The site on this cyanobacterial (Cyanophyceae) DUF4258 domain-containing protein poses a problem of mixed chemistry. Its helices present leucine, alanine, valine and proline alongside charged lysine and glutamate, with short strands at one edge. A nanobody must cover the nonpolar surface while accommodating the polar groups around it. All structures here are modelled, and every statement about binding is a prediction drawn from them, not a measurement.

Target sequence: MTQHLSDYQNRSIRLSKERLAHILEHPEMVELASQIAKVLQEPQVVRQSSSDRRVQLYYCYYEQSMVGAKWLCVVVKHLPDDALIITAYLTDKIKQGVDLWQNQ

Starting nanobody: QVQLQESGGGLVQPGGSLRLSCIASGRINDDFYVGWFRQVPGKERTFVSGIFLENGKTYYVNSVKGRFTISRDRAKNTVYLQMNSLKPEDTAVYYCAALDLSTLAEYWGQGTQVTVSS

A model of the two together, with the target as the first chain:
Amino acid sequence: MTQHLSDYQNRSIRLSKERLAHILEHPEMVELASQIAKVLQEPQVVRQSSSDRRVQLYYCYYEQSMVGAKWLCVVVKHLPDDALIITAYLTDKIKQGVDLWQNQ
Amino acid sequence: QVQLQESGGGLVQPGGSLRLSCIASGRINDDFYVGWFRQVPGKERTFVSGIFLENGKTYYVNSVKGRFTISRDRAKNTVYLQMNSLKPEDTAVYYCAALDLSTLAEYWGQGTQVTVSS
């Protein structure tokens, strides 16, 4: 089963069971799975990956996780007729790249 | 709405076995992922095992492979963690968690204590 989520530009983003299983191997992501949709819909920062221009990194800062305050990064690959979540994880730093969106 | 209750924890000697149960009080169907996690006081909660209910695919952290088995009983709306060859380092509070894959709603149990000591 594949779930479809919307991003801040109303693009449809797919999340497959295989990708979700990988994400959920980290227990902090079980707690934060519901936040993936919010990060896509209301990101604080969206950056284009410098290593693959089809990849965009959606970030929100999340102050209350089981590992403390971290950025939640949702990694999305955009294709001509499709978009899919590759992975999601918590990190201390947002990656460098071309800013596509910034919301304070 | 789903509520989860763990049971089956207790005190056991090294080398012993326990079976944990995670019983759901609401609808759990094939669109759910269920996982077991454990936490030692003062440390982060860590992944132990998980199962996708649609296809029965299972996952284990390396330290429990071959000793722990996750399974489900559809009729009883229950997921089990069979823990064999228990070691003192398996001592922790064990939590089950369920994730509705259609909504990403998450549910956690209250935890059950497992103590492995001589």
């Amino acid at each position: 089963m594949t779930q479809h989520l919307s991003d801040y530009q109303n693009r449809s983003i797919r999340l497959s069971k295989e990708r979700l299983a990988h994400i959920l191997e980290h227990p902090e992501m079980v707690e934060l799975a519901s936040q993936i949709a919010k990060v896509l819909q209301e990101p604080q920062v969206v950056r284009q990956s410098s290593s693959d221009r089809r990849v965009q990194l959606y970030y929100c800062y999340y102050e209350q996780s089981m590992v403390g305050a971290k950025w939640l990064c949702v990694v999305v690959k955009h294709l001509p007729d499709d978009a899919l979540i590759i992975t999601a994880y918590l990190t201390d730093k947002i990656k460098q790249g071309v800013d596509l969106w910034q919301n304070q | 709405q789903v509520q989860l209750q763990e049971s089956g924890g207790g005190l056991v000697q090294p080398g012993g076995s326990l079976r944990l149960s995670c019983i759901a009080s609401g609808r759990i169907n094939d669109d759910f992922y269920v996982g077991w996690f454990r936490q030692v006081p003062g440390k982060e909660r860590t992944f132990v095992s998980g199962i996708f209910l649609e296809n029965g695919k299972t996952y284990y952290v390396n330290s429990v492979k071959g000793r722990f088995t996750i399974s489900r009983d559809r009729a009883k709306n229950t997921v089990y963690l069979q823990m064999n060859s228990l070691k003192p380092e398996d001592t922790a509070v064990y939590y089950c968690a369920a994730l509705d894959l259609s909504t990403l709603a998450e549910y956690w149990g209250q935890g059950t204590q497992v103590t492995v000591s001589s």

Residues are numbered sequentially along each chain, without an antibody numbering scheme. Each candidate is made from, and compared with, the best design so far, called the reference.

## Candidate 1: E54→D

Relative to the starting design, E54→D is predicted to bind better. In CDR2 of the binder, both acids form a salt bridge with target K17. Aspartate is one methylene shorter and may hold that pairing with less flexibility to lose. D54 is carried forward.

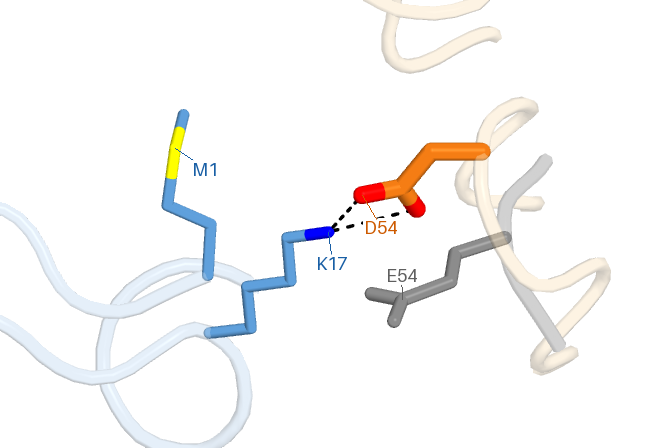
E54→D near target M1 and K17, with the old side chain gray, the new one orange and target residues blue. Dashes in these pictures mark polar contacts in a single prediction; the text counts only contacts that most of the models share.

## Candidate 2: F52→N/L104→V

For variant F52→N/L104→V, predicted affinity falls far below the reference. Binder F52 in CDR2 rests against target K17 and A21, while L104 in CDR3 meets target A33 and S34. Both replacements remove nonpolar surface, and the model finds no dependable binding arrangement. Neither change can be blamed individually.

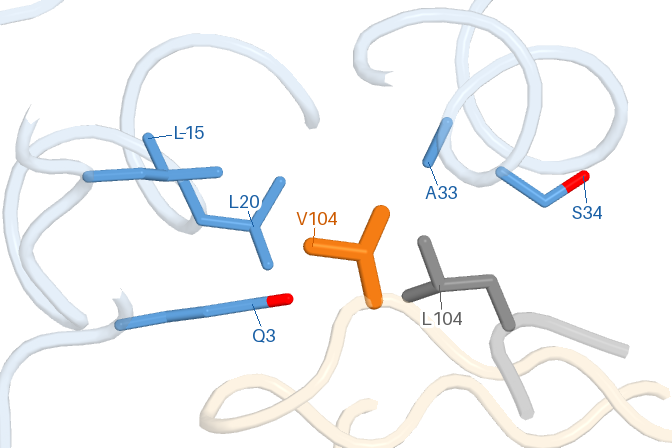
L104→V with target Q3, L15, L20, A33 and S34.

## Candidate 3: S102→Y

Following S102→Y, the binder is expected to hold the target about as tightly as the reference. Neither side chain at this CDR3 position makes a lasting contact, so the added ring apparently has nothing to engage. Serine stays.

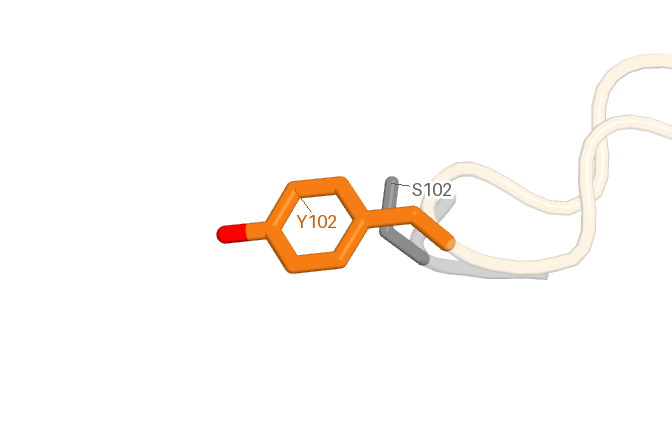
S102→Y, with no target residue near enough to draw.

## Candidate 4: L99→R

Swapped into the reference, L99→R severely impairs predicted binding. The binder's CDR3 leucine lies against target L24 and A33, both nonpolar. Arginine brings a long, charged group that is probably costly to bury there, and the modelled complex becomes unreliable.

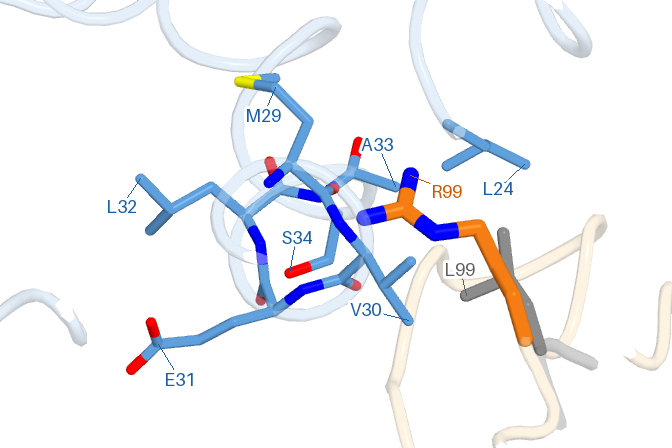
L99→R, overlaid on the reference pose, with target L24, V30 and A33.

## Candidate 5: L99→R/L101→M

Relative to the reference, L99→R/L101→M is predicted to bind far worse. Binder L101, also in CDR3, hydrogen-bonds through its backbone to target Q3, which methionine could in principle do too. No convincing complex emerges, however. Arginine alone already had that effect, so little is learned about methionine.

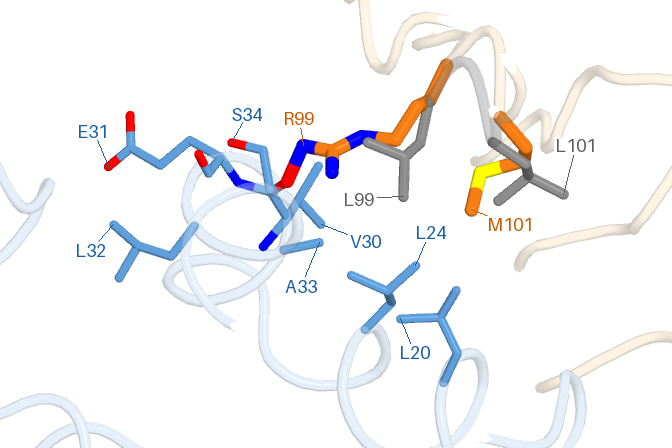
L99→R/L101→M with target L20, L24, V30 and A33.

## Candidate 6: Y59→F/L104→I

Variant Y59→F/L104→I has much lower predicted affinity than the reference. Binder Y59 in CDR2, which touches target A21, loses its hydroxyl, and the side chain facing target A33 and S34 now branches nearer the backbone. Both changes look conservative, yet the binder's placement becomes uncertain. The old contacts do not explain so large a loss.

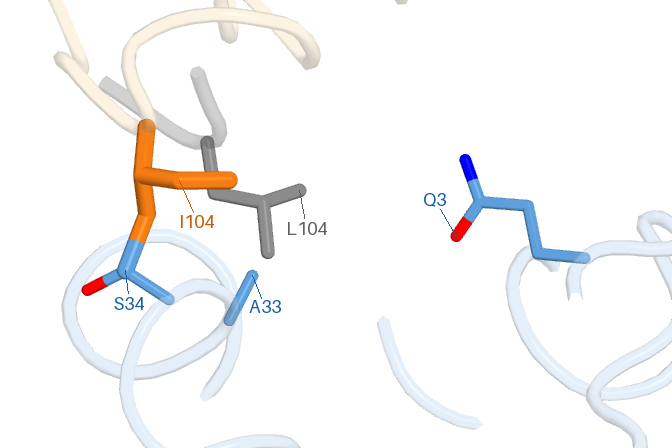
L104→I with target Q3, A33 and S34.

## Candidate 7: F52→V

Following F52→V, the binder is predicted to hold the target far less tightly, and it has no well-defined position. Valine is nonpolar but probably too short to cover target K17 and A21 as the ring does. Hydrophobicity alone appears insufficient here.

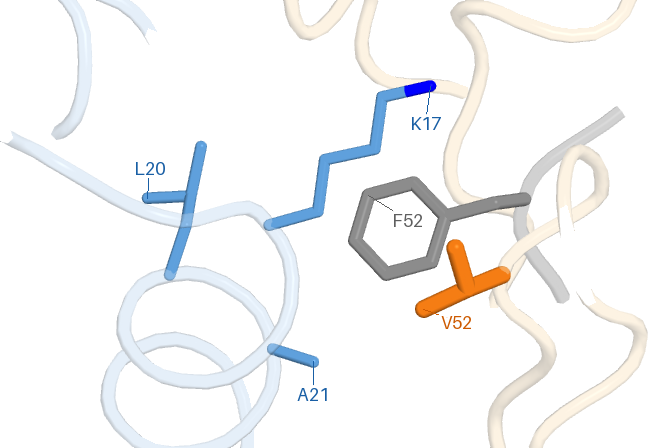
F52→V with target K17, L20 and A21.

## Candidate 8: Y33→M

Introduced into the reference, Y33→M sharply weakens predicted binding. The binder's CDR1 tyrosine presses against target L24, and with methionine no trustworthy complex is found. A flexible chain may be a poor substitute for a broad, rigid ring against that leucine.

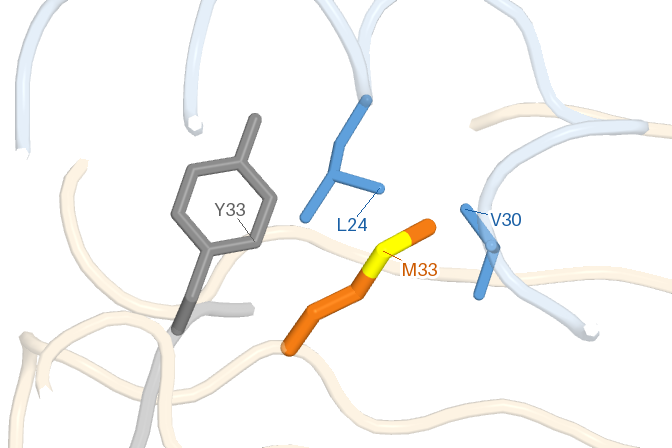
Y33→M with target L24 and V30.

## Candidate 9: F52→R/L104→M

Relative to the reference, F52→R/L104→M is expected to bind far worse, with no settled arrangement. Arginine replaces the ring beside target K17 with a like charge, and methionine alters the shape offered to target A33 and S34. Repulsion is plausible, but the two effects cannot be separated.

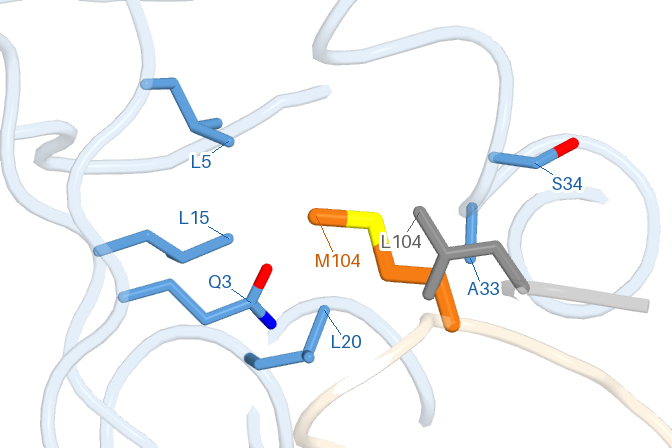
L104→M with target L15, L20, A33 and S34.

## Candidate 10: F52→M/Y59→F

For variant F52→M/Y59→F, computed affinity drops steeply from the reference. Both binder positions border target A21, and the candidate gives up a ring at one and a hydroxyl at the other. The model cannot place it reliably, consistent with a need for a ring at 52, though Y59→F may contribute.

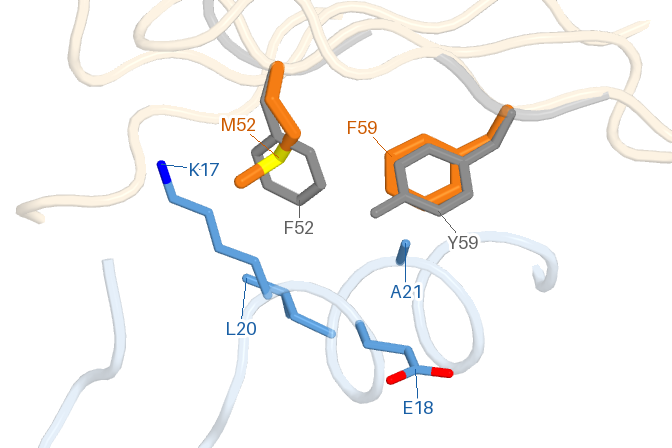
F52→M/Y59→F, overlaid on the reference pose, with target K17, E18, L20 and A21.

## Candidate 11: L101→Y

Following L101→Y, the binder is expected to hold the target far more tightly. Tyrosine keeps leucine's backbone hydrogen bond to target Q3, adds hydrogen bonds to the backbone of target Q3 and L15, and packs against Q3, S16, K17 and L20. The ring seems to fill space between strand and helix that leucine leaves unused.

Elsewhere, binder Y33 gains target A21 and binder L104 gains target L15, while binder L99 and W108 lose target A33 and P27, respectively. Y101 joins D54 in the reference.

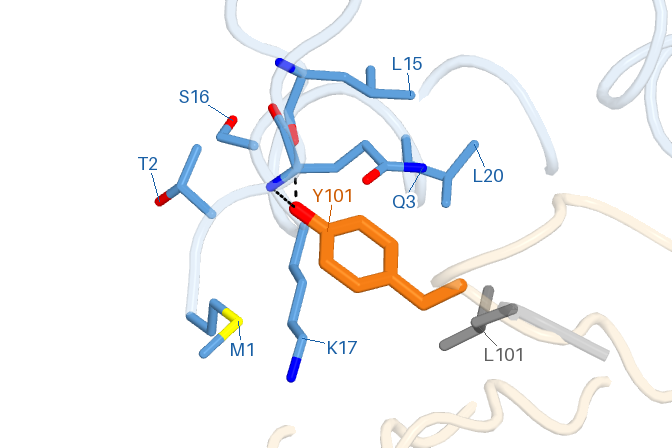
L101→Y with target Q3, L15, S16, K17 and L20.

## Candidate 12: Y33→K/L99→H

Swapped into the reference, Y33→K/L99→H greatly impairs predicted binding and leaves no credible complex. Both original residues cover target L24, and binder Y33 also reaches target A21. Polar replacements probably suit this nonpolar patch poorly, although their separate costs are unknown.

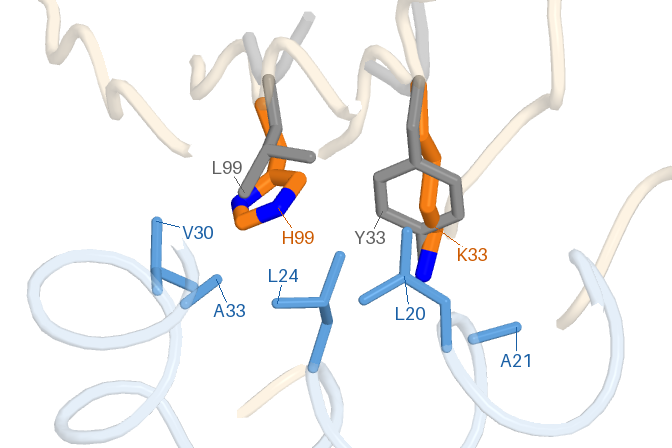
Y33→K/L99→H, overlaid on the reference pose, with target A21, L24 and V30.

## Candidate 13: Y59→D

Relative to the reference, Y59→D is predicted to bind far worse. Aspartate removes the ring lying on target A21 and brings a negative charge into the neighbourhood of target E18. Either could explain why the model no longer settles on a complex.

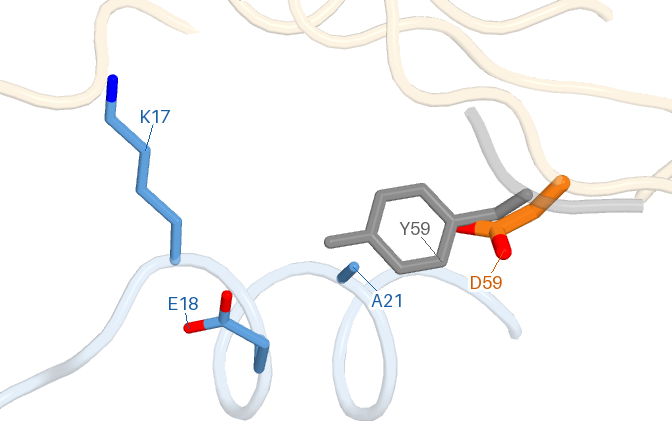
Y59→D with target K17, E18 and A21.

## Candidate 14: F52→H/D54→E

Variant F52→H/D54→E shows a large decrease in predicted affinity from the reference. Histidine still touches target K17 and adds a hydrogen bond to its backbone, but loses target A21. Binder E54 keeps the salt bridge to K17, and binder D31 forms another. These extra polar contacts apparently cannot offset the smaller ring and the return to the less favored glutamate.

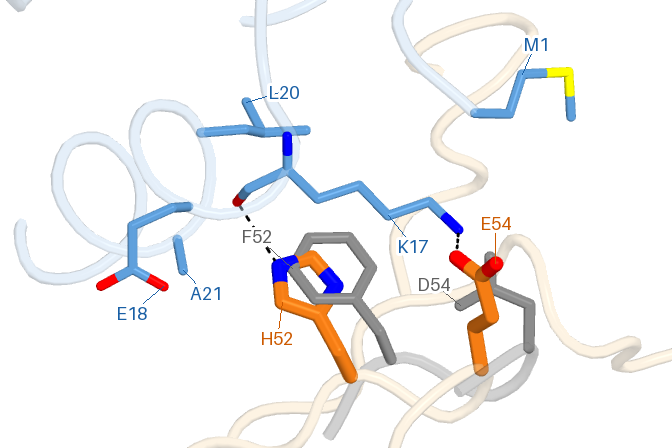
F52→H/D54→E with target K17, E18, L20 and A21.

## Candidate 15: E106→D

Following E106→D, the binder is expected to hold the target about as tightly as the reference. Either acid at this CDR3 position lies against target V30 and E31. Shortening the side chain preserves both the contacts and the charge, and glutamate is retained.

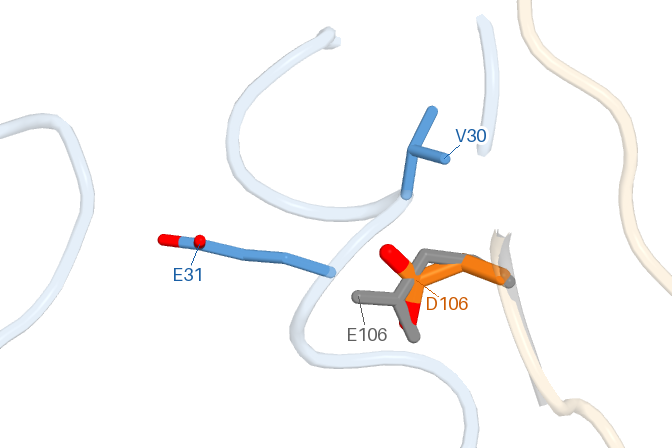
E106→D with target V30 and E31.

## Candidate 16: Y59→F

Placed alone in the reference, Y59→F impairs predicted binding. Phenylalanine still meets target A21, but binder Y33 loses its contact with that residue. The hydroxyl may help position the surrounding interface, although it has no evident hydrogen bond to the target in the reference. The loss is milder than with aspartate, suggesting that the ring matters too.

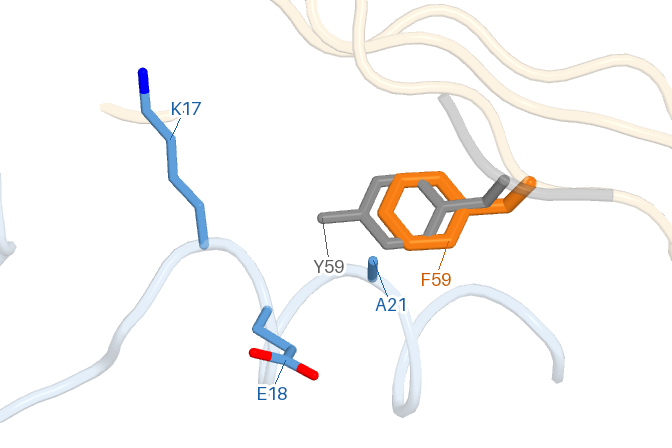
Y59→F with target K17, E18 and A21.

## Candidate 17: F52→Y/Y101→F

Relative to the reference, F52→Y/Y101→F is predicted to bind better. Binder Y52 hydrogen-bonds to the backbone of target K17, as histidine did, while keeping contact with both K17 and A21. Binder F101 gives up tyrosine's additional hydrogen bonds but retains the backbone bond to target Q3 and extends its packing to target T2 and L15. This suggests that the ring supplies much of the benefit at 101.

Binder D31 also gains a salt bridge to target K17, and binder Y59 a hydrogen bond to target E18. The gain belongs to the pair of changes, and both are carried forward.

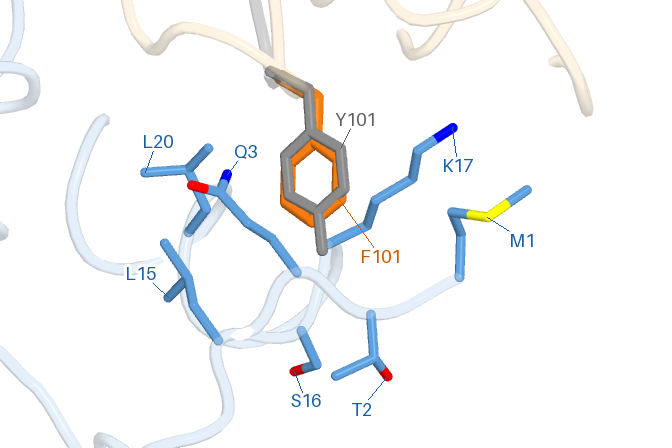
Y101→F with target T2, Q3, L15, S16, K17 and L20.

## Candidate 18: S102→Y/E106→S

For variant S102→Y/E106→S, predicted affinity rises above the reference. Where binder S102 only grazes target Q3, tyrosine packs against it and forms a backbone hydrogen bond. Binder S106 loses contact with target E31 but hydrogen-bonds to the backbone of target V30, and removing the acid may relieve repulsion from E31.

Binder L104 gains target L20 and binder W108 gains target E31, while the D31 salt bridge and the contact of F101 with target L15 disappear. S102→Y alone was roughly neutral, but in a different background, so the credit cannot be divided. Both changes are kept.

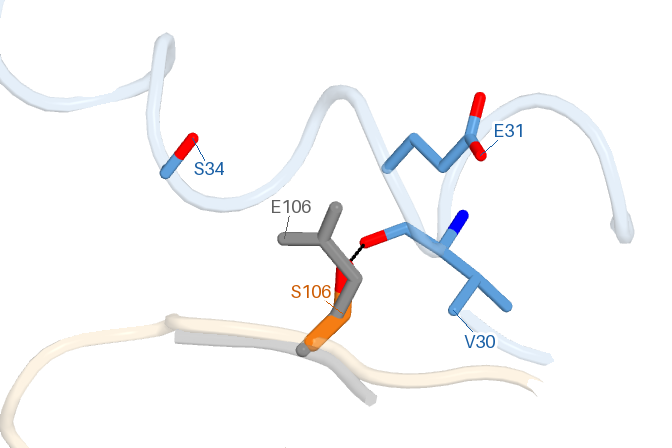
E106→S with target V30, E31 and S34.

## What the target asks of a binder

The best design overall is candidate 18, carrying F52→Y/E54→D/L101→F/S102→Y/E106→S. It is predicted to bind far better than the start, through a confidently modelled interface.

Final nanobody: QVQLQESGGGLVQPGGSLRLSCIASGRINDDFYVGWFRQVPGKERTFVSGIYLDNGKTYYVNSVKGRFTISRDRAKNTVYLQMNSLKPEDTAVYYCAALDFYTLASYWGQGTQVTVSS

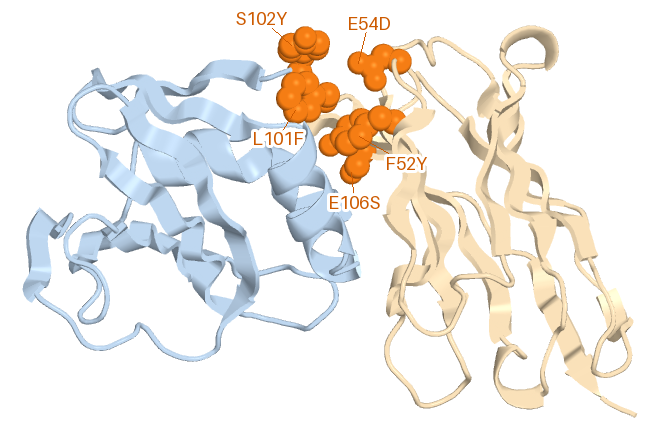
The final complex, with the target pale blue, the binder pale orange and side chains differing from the start as orange spheres.

The predictions favor an aromatic ring at binder position 101, bridging the target's strands and the helix bearing K17 and L20. They favor keeping binder Y33 and L99 over target L24, and Y59, hydroxyl included, against target A21. Position 52 does best with a six-membered aromatic ring across target K17 and A21, with aspartate at 54 pairing with the lysine.

Binder Y102 and S106 are favored as a pair, making backbone-linked hydrogen bonds at target Q3 and V30. Leucine is the prudent choice at 104, although its replacements were never tested alone. The unchanged framework residues F37, R45, F47 and W108 complete the interface along target E25, P27, V30 and E31.

The models argue against charge at binder positions 99 and 59, against exchanging the rings at 33 and 52 for small or flexible side chains, and against gaining a hydrogen bond at the expense of nonpolar contact.